The starting design was a 234-residue antibody Fv, modeled against a largely helical face of a bacterial RelE/StbE family mRNA interferase, the toxin of a type II toxin-antitoxin system. All structures and outcomes here are computed predictions, unverified by experiment.

Target sequence: MKFYRSNKFKKSYKKRILFNKNLEEQVDERIIRFSENPADPLLKDHALKGKLAGLRSFSITGDIRIVYKKESDLIILYDIGSHNQVYK

Starting design: VH: QVQLVQSGAEVKKPGSSVKVSCKASGGGFSFYAIHWVRQAPGQGLEWMGGISLIHGTTDYNQRFKGRVTITADESTSTAYMELSSLRSEDTAVYYCARTKDIFVPLIVLAYWGQGTLVTVSS VL: DIVMTQTPLSLSVTPGQPASISCRSSQSLDLLDGMSSLHWYLQKPGQSPQLLIYFSSSRASGVPDRFSGSGSGTDFTLKISRVEAEDVGVYYCMQSSENSATFGQGTKLEIK

This is the structural model for those sequences.
């Protein structure tokens, strides 16, 4: 499983996650968990609908999530943030 | 919890090679980079190079003129640093260190091994 | 090659007094986004180095708030507001990129 970061993901990570020590650690733990088992119930991984159709998301915290696209063995990271930040 | 445990001290003759191991715990080995930093007695820290498995890259300090080889084994969560053509000035403590975050691309060394003394003497 | 220069190389401080360590680089360490790729480490006697400050001013986990970092461009400063006995050791600045790193020479902090 390979990960690619979009420019939007890089910007969102820097703005919303970087220098928040707890969030940095939780992002890392959830990426590792996702890579081992995407179906892990803690992740609440699901397909998105409407404007974001074709994308998926999984949870970092109760409110923070990653939005991504799966293309074969490649995971394209699109955005990271709260529910209101990533689904707007 | 992240822990880096290095192989034991070694005594080597000039012209030989040494290979130091660094076993990482705490999960996610393939997502981080492992870097090597040495310290000669009474001297400062010197970055030697590093390996990132997720990016498929290995980078070296050119001051070692190709004498350093850094490898990793994902199945054992272990990184290795090999220094060849040893000289007396290579006597130093060799540290491994792991980068802080998966998605921060710059080298920020947050977790350090205990160090491995390599003594090069006739 | 980027040269990193620390001053002073040695510092003797009375407990409870402030300390200040300077780090200068031969090139700007500013990134396009305004962050600076300059980090500070402490090596206590007989121990491995530990990360103290990253990106010029962010304290690493578990680092007391009496430690602060500042600076941009080529000039960076580490400050300890009130030195304690446990702060003795050698302080190193380090610049880094994605594929390279350079340490300063180190500053030895002693209690007098």
């Amino acid at each position: 499983m390979k990960f690619y970061r979009s420019n939007k993901f890089k910007k969102s990570y820097k703005k919303r996650i970087l220098f928040n020590k707890n969030l940095e650690e939780q992002v890392d733990e959830r990426i590792i968990r996702f890579s081992e088992n995407p179906a892990d119930p803690l992740l609440k991984d699901h397909a998105l609908k409407g404007k974001l159709a074709g994308l998926r998301s999984f949870s970092i915290t109760g409110d923070i999530r990653i939005v991504y696209k799966k293309e074969s063995d490649l995971i394209i990271l699109y955005d990271i943030g709260s529910h209101n930040q990533v689904y707007k | 919890q992240v822990q880096l445990v290095q192989s034991g001290a070694e005594v080597k003759k000039p012209g030989s090679s040494v290979k130091v191991s660094c076993k990482a715990s705490g999960g996610g080995f393939s997502f981080y980079a492992i870097h090597w930093v040495r310290q000669a007695p009474g001297q400062g820290l010197e970055w030697m190079g590093g390996i990132s498995l997720i990016h498929g890259t290995t980078d070296y300090n050119q001051r070692f003129k190709g004498r350093v080889t850094i490898t990793a084994d994902e199945s054992t969560s272990t990184a290795y640093m090999e220094l060849s053509s040893l000289r007396s000035e290579d006597t130093a403590v060799y540290y491994c260190a792991r980068t802080k975050d998966i998605f921060v691309p710059l080298i920020v060394l947050a977790y350090w091994g205990q160090g491995t003394l390599v003594t090069v003497s006739s | 090659d980027i040269v990193m220069t620390q001053t002073p190389l040695s510092l003797s401080v009375t407990p409870g007094q402030p300390a200040s360590i300077s780090c200068r680089s031969s090139q700007s360490l500013d990134l396009l986004d305004g962050m600076s790729s300059l980090h500070w480490y402490l090596q206590k006697p007989g121990q491995s180095p530990q990360l103290l400050i990253y990106f010029s001013s962010s304290r690493a986990s578990g680092v007391p708030d009496r430690f602060s970092g500042s600076g941009s461009g080529t000039d960076f400063t580490l400050k300890i507001s009130r030195v304690e006995a446990e702060d003795v050791g050698v302080y190193y600045c380090m610049q880094s990129s994605e594929n390279s790193a350079t340490f300063g020479q180190g500053t030895k902090l002693e209690i007098k």

Numbering runs sequentially along each chain. Binder residues are marked VH or VL, and the rest belong to the target.

At the center sat CDR-H3, with VH Phe103 nestled among Arg5, Phe9, Tyr13, Val27, Ile31 and Leu77. VH Phe31 and VH Ile102 covered Ile31 and Ile32 on a helix that also carried the acidic Glu24 and Asp28. Several VL residues gathered around Phe19, in a target loop. Each trial began from the best design so far, called the parent.

## Trial 1: VH F31Y and D101E

Following VH F31Y and D101E, the target was predicted to be bound far worse than by the parent. VH Phe31, in CDR-H1, had rested on Phe3, Ile31, Ile32 and Ser35, while VH Asp101 lay near the like charges of Glu24 and Asp28. The variant had no reliable pose. A hydroxyl on a greasy patch or a longer acid among acids could each have been responsible.

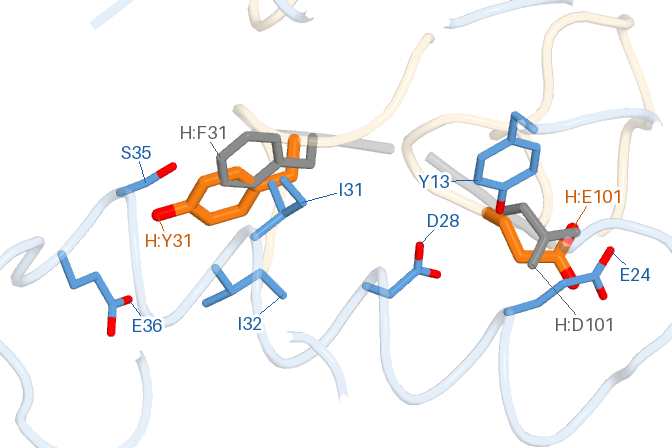
VH F31Y and D101E near Glu24, Asp28, Ile31 and Ile32, with old side chains gray, new ones orange and target residues blue. These views use one predicted model apiece and draw its polar contacts as dashes; the text counts only contacts that most of the models share.

## Trial 2: VH K100R and I102F

The predicted effect of VH K100R and I102F on affinity was strongly detrimental. In CDR-H3, VH Lys100 had formed a salt bridge with Glu24, and VH Ile102 had fitted against Asp28, Ile31 and Ile32, with a backbone hydrogen bond to Asp28. The variant could not be placed confidently. Since charge and hydrophobicity were preserved, size or shape was the likelier problem.

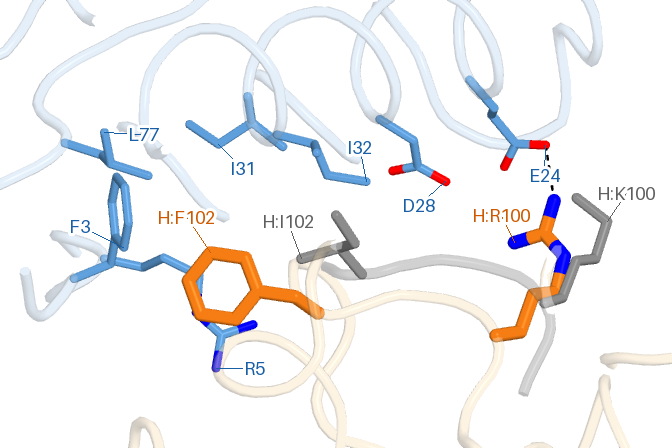
VH K100R and I102F beside Glu24, Asp28, Ile31 and Ile32.

## Trial 3: VH I102Y and VL D33L

Carrying VH I102Y and VL D33L, the binder formed a far weaker modeled interaction than the parent. No dependable pose emerged. Tyrosine may have crowded the helix, while leucine could not keep the salt bridge from VL Asp33, in CDR-L1, to Lys14.

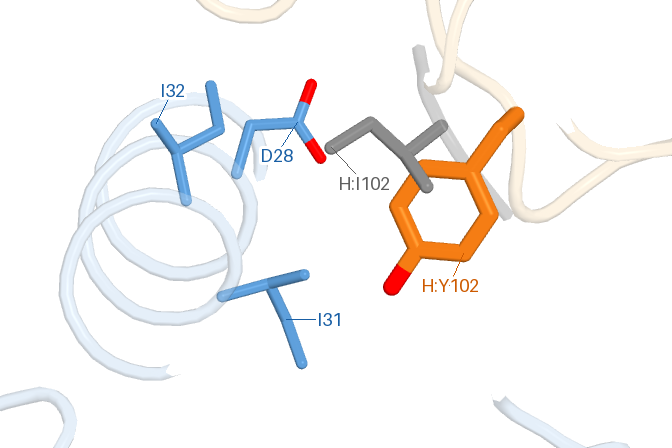
VH I102Y laid onto the parent's pose, with Asp28, Ile31 and Ile32.

## Trial 4: VH G27R and F31I

For VH G27R and F31I, the computed consequence for complex formation was a loss. VH Gly27 had only grazed Ile32, whereas arginine lay against it and formed salt bridges with Glu29 and Glu36, though close to the positive Arg33. VH Ile31 merely brushed the patch that phenylalanine had covered, and VH Ile102 lost Ile32, although VH Ile54 gained Phe3. The new salt bridges may not have repaid the lost packing.

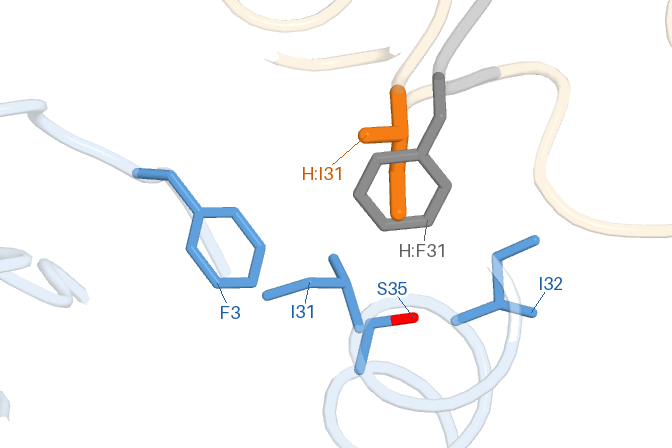
VH F31I among Phe3, Ile31, Ile32 and Ser35.

## Trial 5: VH F103Y

Here VH F103Y was modeled, and it appeared to impair binding severely, leaving no trustworthy pose. The only addition was a hydroxyl. The mostly hydrophobic pocket around VH Phe103 probably lacked either room or a hydrogen-bond partner for it.

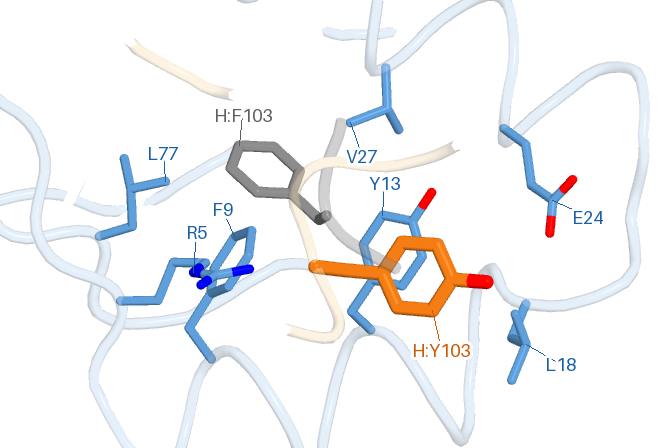
VH F103Y with Phe9, Tyr13, Val27 and Leu77.

## Trial 6: VH G27V and I102F

As a result of VH G27V and I102F, predicted affinity fell sharply. The binding geometry was too uncertain to read. Valine may have constrained CDR-H1, but the replacement shared with trial 2 raised the suspicion that a ring fitted poorly where VH Ile102 met the helix.

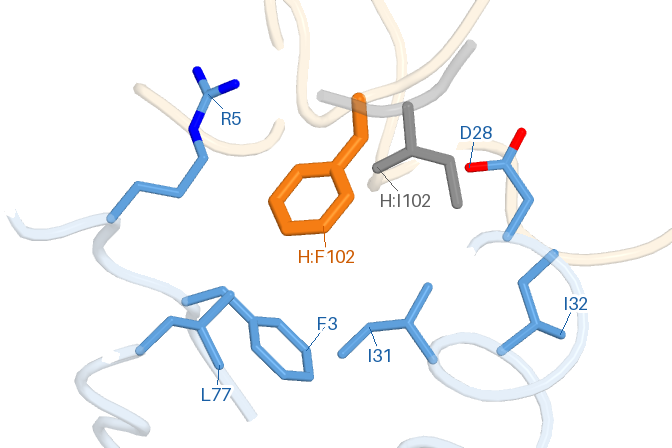
VH I102F near Asp28, Ile31 and Ile32.

## Trial 7: VH F103D

Following VH F103D, the target was expected to be bound far less well than by the parent. The variant found no convincing pose. Aspartate removed the ring that had filled the pocket, and burying its charge there would probably have been costly.

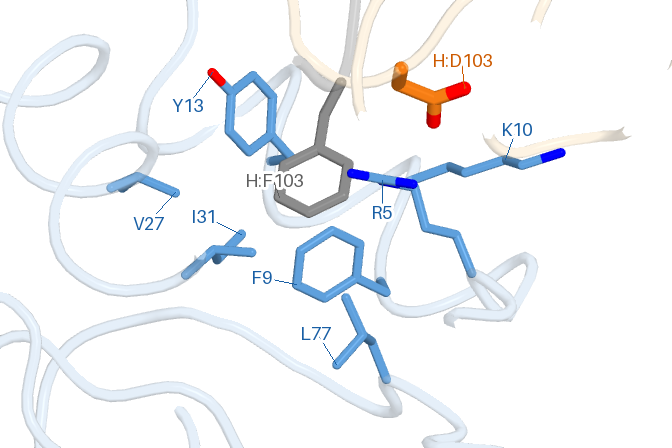
VH F103D with Arg5, Phe9, Tyr13, Ile31 and Leu77.

## Trial 8: VL S61D

The modeled effect of VL S61D on affinity was detrimental. In CDR-L2, VL Ser61 had made only glancing contact with Lys21. Aspartate sat near Glu25, suggesting charge repulsion, and elsewhere VL Asp33 lost its packing against Lys14.

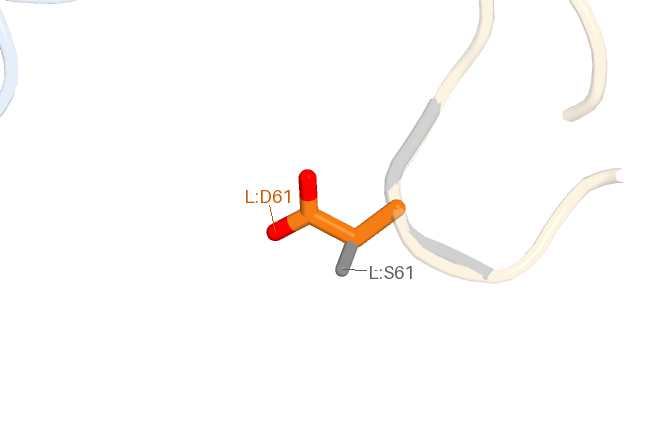
VL S61D with the parent laid onto the new pose and no target residue close enough to draw.

## Trial 9: VH I102H and VL S58N

With VH I102H and VL S58N, the binder's predicted interaction was weaker than the parent's. Histidine put a polar ring where VH Ile102 had met two target isoleucines, and asparagine enlarged a CDR-L2 residue lying against Phe19. No reliable pose was available to suggest which mattered.

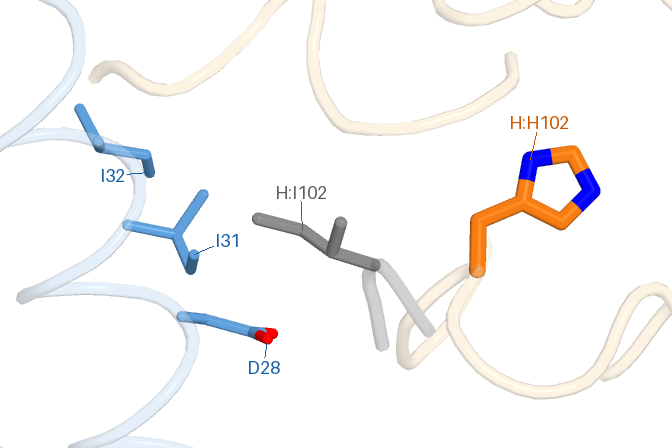
VH I102H laid onto the parent's pose, beside Asp28, Ile31 and Ile32.

## Trial 10: VH G28D and Y32P

VH G28D and Y32P brought a large computed loss in complex formation. VH Gly28 had skimmed Ile32, and VH Tyr32 had hydrogen-bonded to Asp28. The variant could not be positioned with confidence, but proline removed the tyrosine side chain and may have bent CDR-H1, while aspartate added negative charge near an acidic helix.

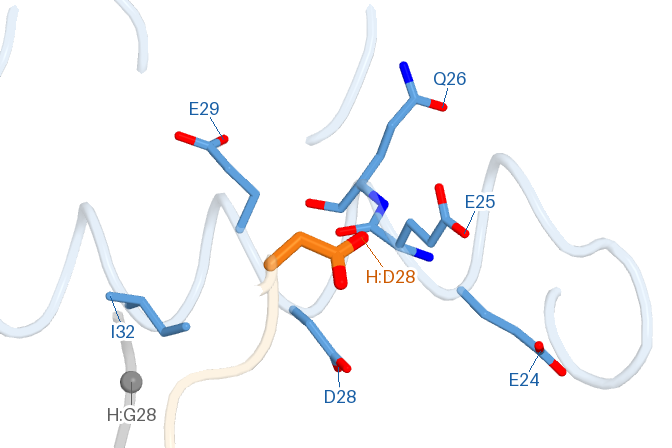
VH G28D laid onto the parent's pose, near Glu25, Asp28, Glu29 and Ile32.

## Trial 11: VH V104S and VL M35Y

Modeled together, VH V104S and VL M35Y appeared to enhance binding greatly, and the variant became the parent. VH Ser104, like the valine before it, touched the target only lightly. VL Met35 had contacted Lys14, Leu18 and Phe19, whereas tyrosine kept only Phe19.

Elsewhere, VH Ile54 gained Phe3, VH His55 gained Arg5 and VH Pro105 gained Leu18, while VL Asp33 lost its packing and salt bridge with Lys14 and VL Tyr54 left Phe19. The benefit may have come from this resettling toward VH, and neither replacement could be credited alone.

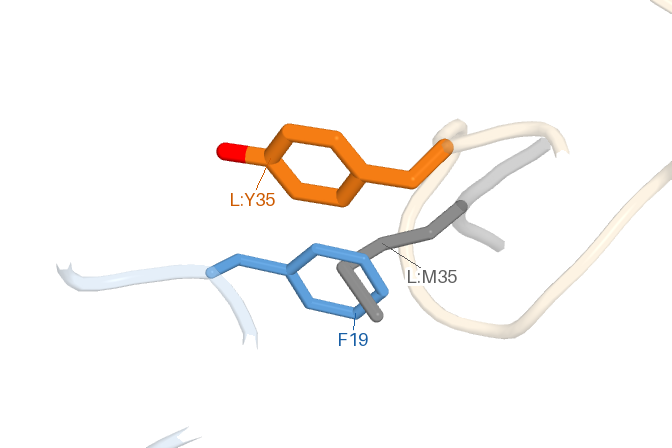
VL M35Y beside Phe19, with the earlier binder laid onto the new pose.

## Trial 12: VH F31R and Y32W

As a result of VH F31R and Y32W, computed affinity dropped steeply. VH Arg31 kept Ile32 and gained a salt bridge with Glu36, but gave up Ile31 and Ser35. VH Trp32 leaned on Ile32 instead of hydrogen-bonding to Asp28, and VH Phe103 lost Arg5 and Val27. As in trial 4, a new salt bridge seemed a poor trade for the existing CDR-H1 contacts.

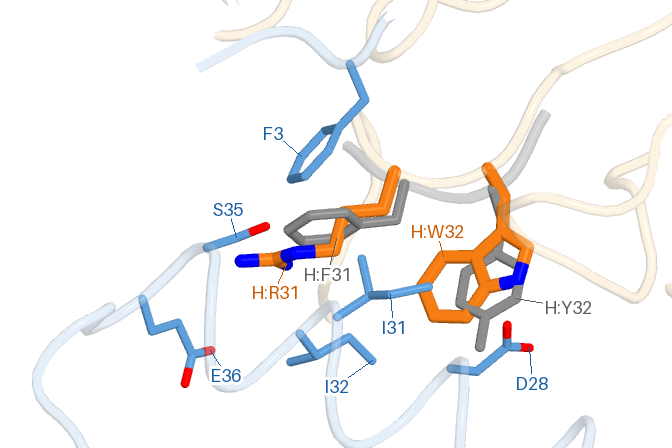
VH F31R and Y32W with Asp28, Ile31, Ile32, Ser35 and Glu36.

## Trial 13: VH F31L

Following VH F31L, the target was predicted to be bound about as well as by the parent, which was retained. Leucine kept Ile31, Ile32 and Ser35 and added Phe3, while VH Ile102 lost Ile32 and VH Phe103 lost Val27. This patch apparently needed a suitably shaped hydrophobic side chain, but not necessarily a ring.

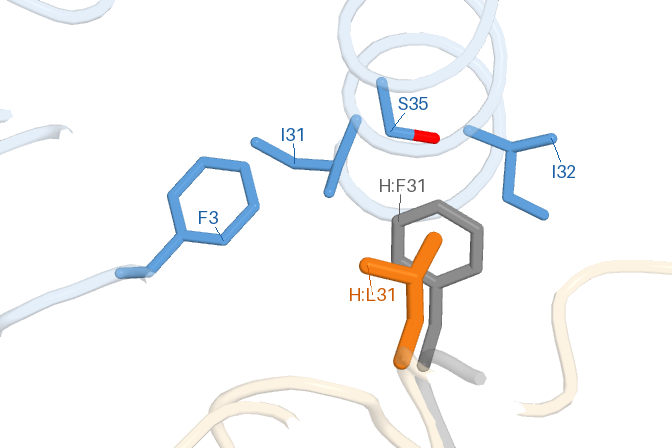
VH F31L among Phe3, Ile31, Ile32 and Ser35.

## Trial 14: VL E98W

The expected effect of VL E98W on affinity was highly detrimental. In the parent, VL Glu98 of CDR-L3 formed a salt bridge with Arg5. Tryptophan made no consistent contact, and VL Ser61 lost a hydrogen bond to Lys21. An acid seemed to suit this basic part of the target much better than neutral bulk.

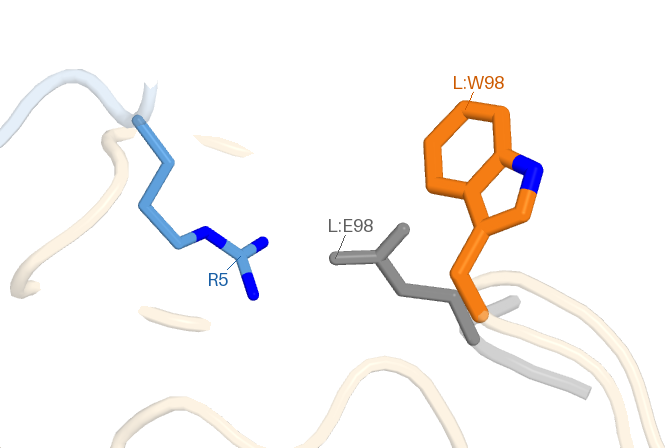
VL E98W with Arg5.

## Trial 15: VH F103Q

When VH F103Q was modeled, it appeared to impair binding greatly. Glutamine kept the backbone hydrogen bond to Arg5, but of the ring's packing partners only Tyr13 and Ile31 remained. VH Tyr32 also lost its hold on Asp28. A polar amide was probably a poor filling for the pocket, even with a new backbone hydrogen bond between VH Ser104 and Arg5.

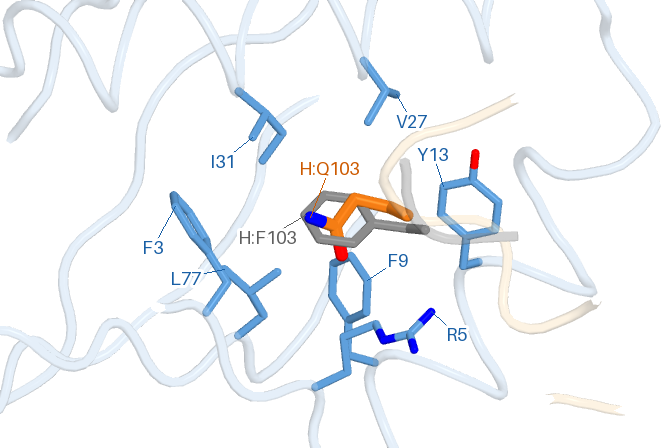
VH F103Q with Arg5, Phe9, Tyr13, Ile31 and Leu77.

## Trial 16: VH H55F and L106I

For VH H55F and L106I, the predicted consequence for complex formation was a gain, and both were carried forward. In CDR-H2, VH His55 had touched only Arg5, while phenylalanine also reached Phe3. VH Ile106 just brushed Leu18, where leucine had made no lasting contact. VH Ser104 gained a backbone hydrogen bond to Arg5, although VH Phe103 lost packing with Arg5 and Val27, and VH Pro105 with Leu18. Better coverage of the target's strand was a plausible cause, but the replacements were not tested separately.

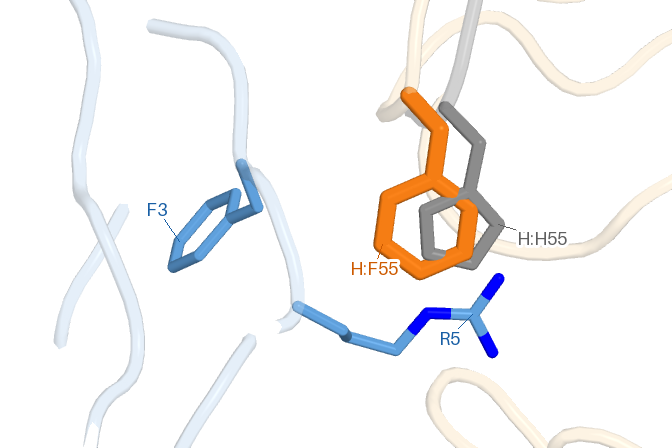
VH H55F beside Phe3 and Arg5.

## Trial 17: VH F103K

Carrying VH F103K, the binder formed a far weaker predicted interaction than the parent. Phenylalanine had sat against Phe3, Phe9, Tyr13, Ile31 and Leu77, whereas lysine gave no credible pose. The pocket seemed to reject positive charge as it had negative.

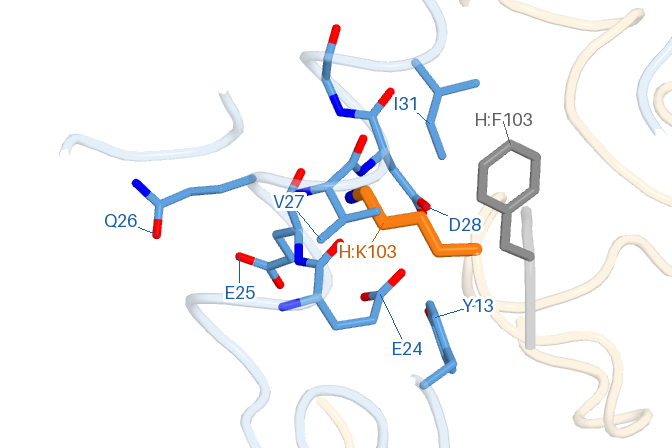
VH F103K laid onto the parent's pose, near Tyr13, Glu24, Val27, Asp28 and Ile31.

## Trial 18: VH F103L

As a result of VH F103L, predicted affinity increased, and the replacement was kept. Leucine gave up Phe3 but retained Phe9, Tyr13, Ile31, Leu77 and the backbone hydrogen bond to Arg5. VH Asp101 was also no longer close to Asp28. A smaller hydrophobic side chain may have let the loop settle with less repulsion.

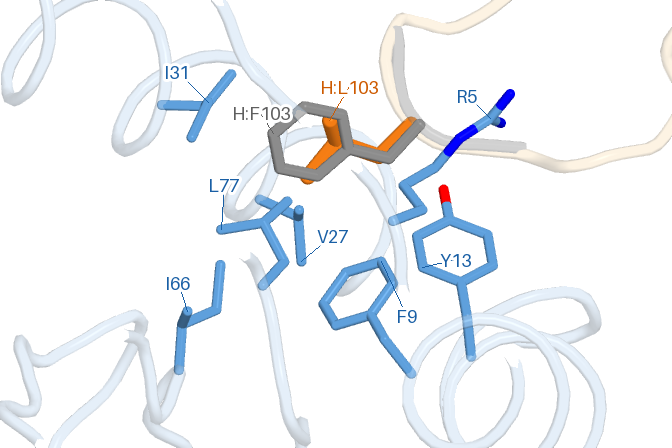
VH F103L among Phe9, Tyr13, Ile31, Ile66 and Leu77.

## The resulting design

The best design came from trial 18. It carried VH H55F, F103L, V104S and L106I with VL M35Y, had a confidently modeled interface, and was predicted to bind far better than the start.

Final design: VH: QVQLVQSGAEVKKPGSSVKVSCKASGGGFSFYAIHWVRQAPGQGLEWMGGISLIFGTTDYNQRFKGRVTITADESTSTAYMELSSLRSEDTAVYYCARTKDILSPIIVLAYWGQGTLVTVSS VL: DIVMTQTPLSLSVTPGQPASISCRSSQSLDLLDGYSSLHWYLQKPGQSPQLLIYFSSSRASGVPDRFSGSGSGTDFTLKISRVEAEDVGVYYCMQSSENSATFGQGTKLEIK

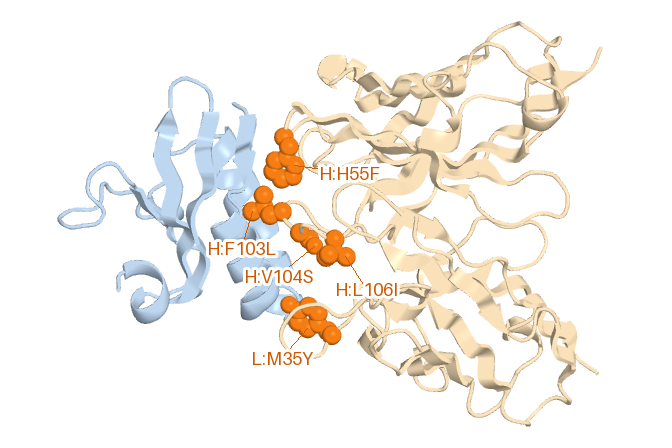
The whole final complex, with the target pale blue, the binder pale orange and side chains that differ from the start as orange spheres.

## What the target wants

The predictions favored a nonpolar side chain at VH 103, in the pocket lined by Phe9, Tyr13, Ile31 and Leu77. Leucine did best, followed by phenylalanine, while tyrosine, glutamine and either charge fared far worse. Along the helix, they favored phenylalanine or leucine at VH 31 and keeping VH Tyr32 and VH Ile102 against Asp28 and VH Lys100 against Glu24, though those three were changed only in paired replacements.

Around that core, the preferred design laid hydrophobic VH Ile54 and VH Phe55 on Phe3, bonded the backbone at VH 103 and 104 to Arg5, and met Phe19 with aromatic VL Tyr35 and VL Phe55. An acid was favored at VL 98, which paired with Arg5 earlier and Lys10 in the final design. The predictions argued against an acid at VL 61 near Glu25 and, more tentatively, against rings at VH 102 or trading CDR-H1 packing for salt bridges.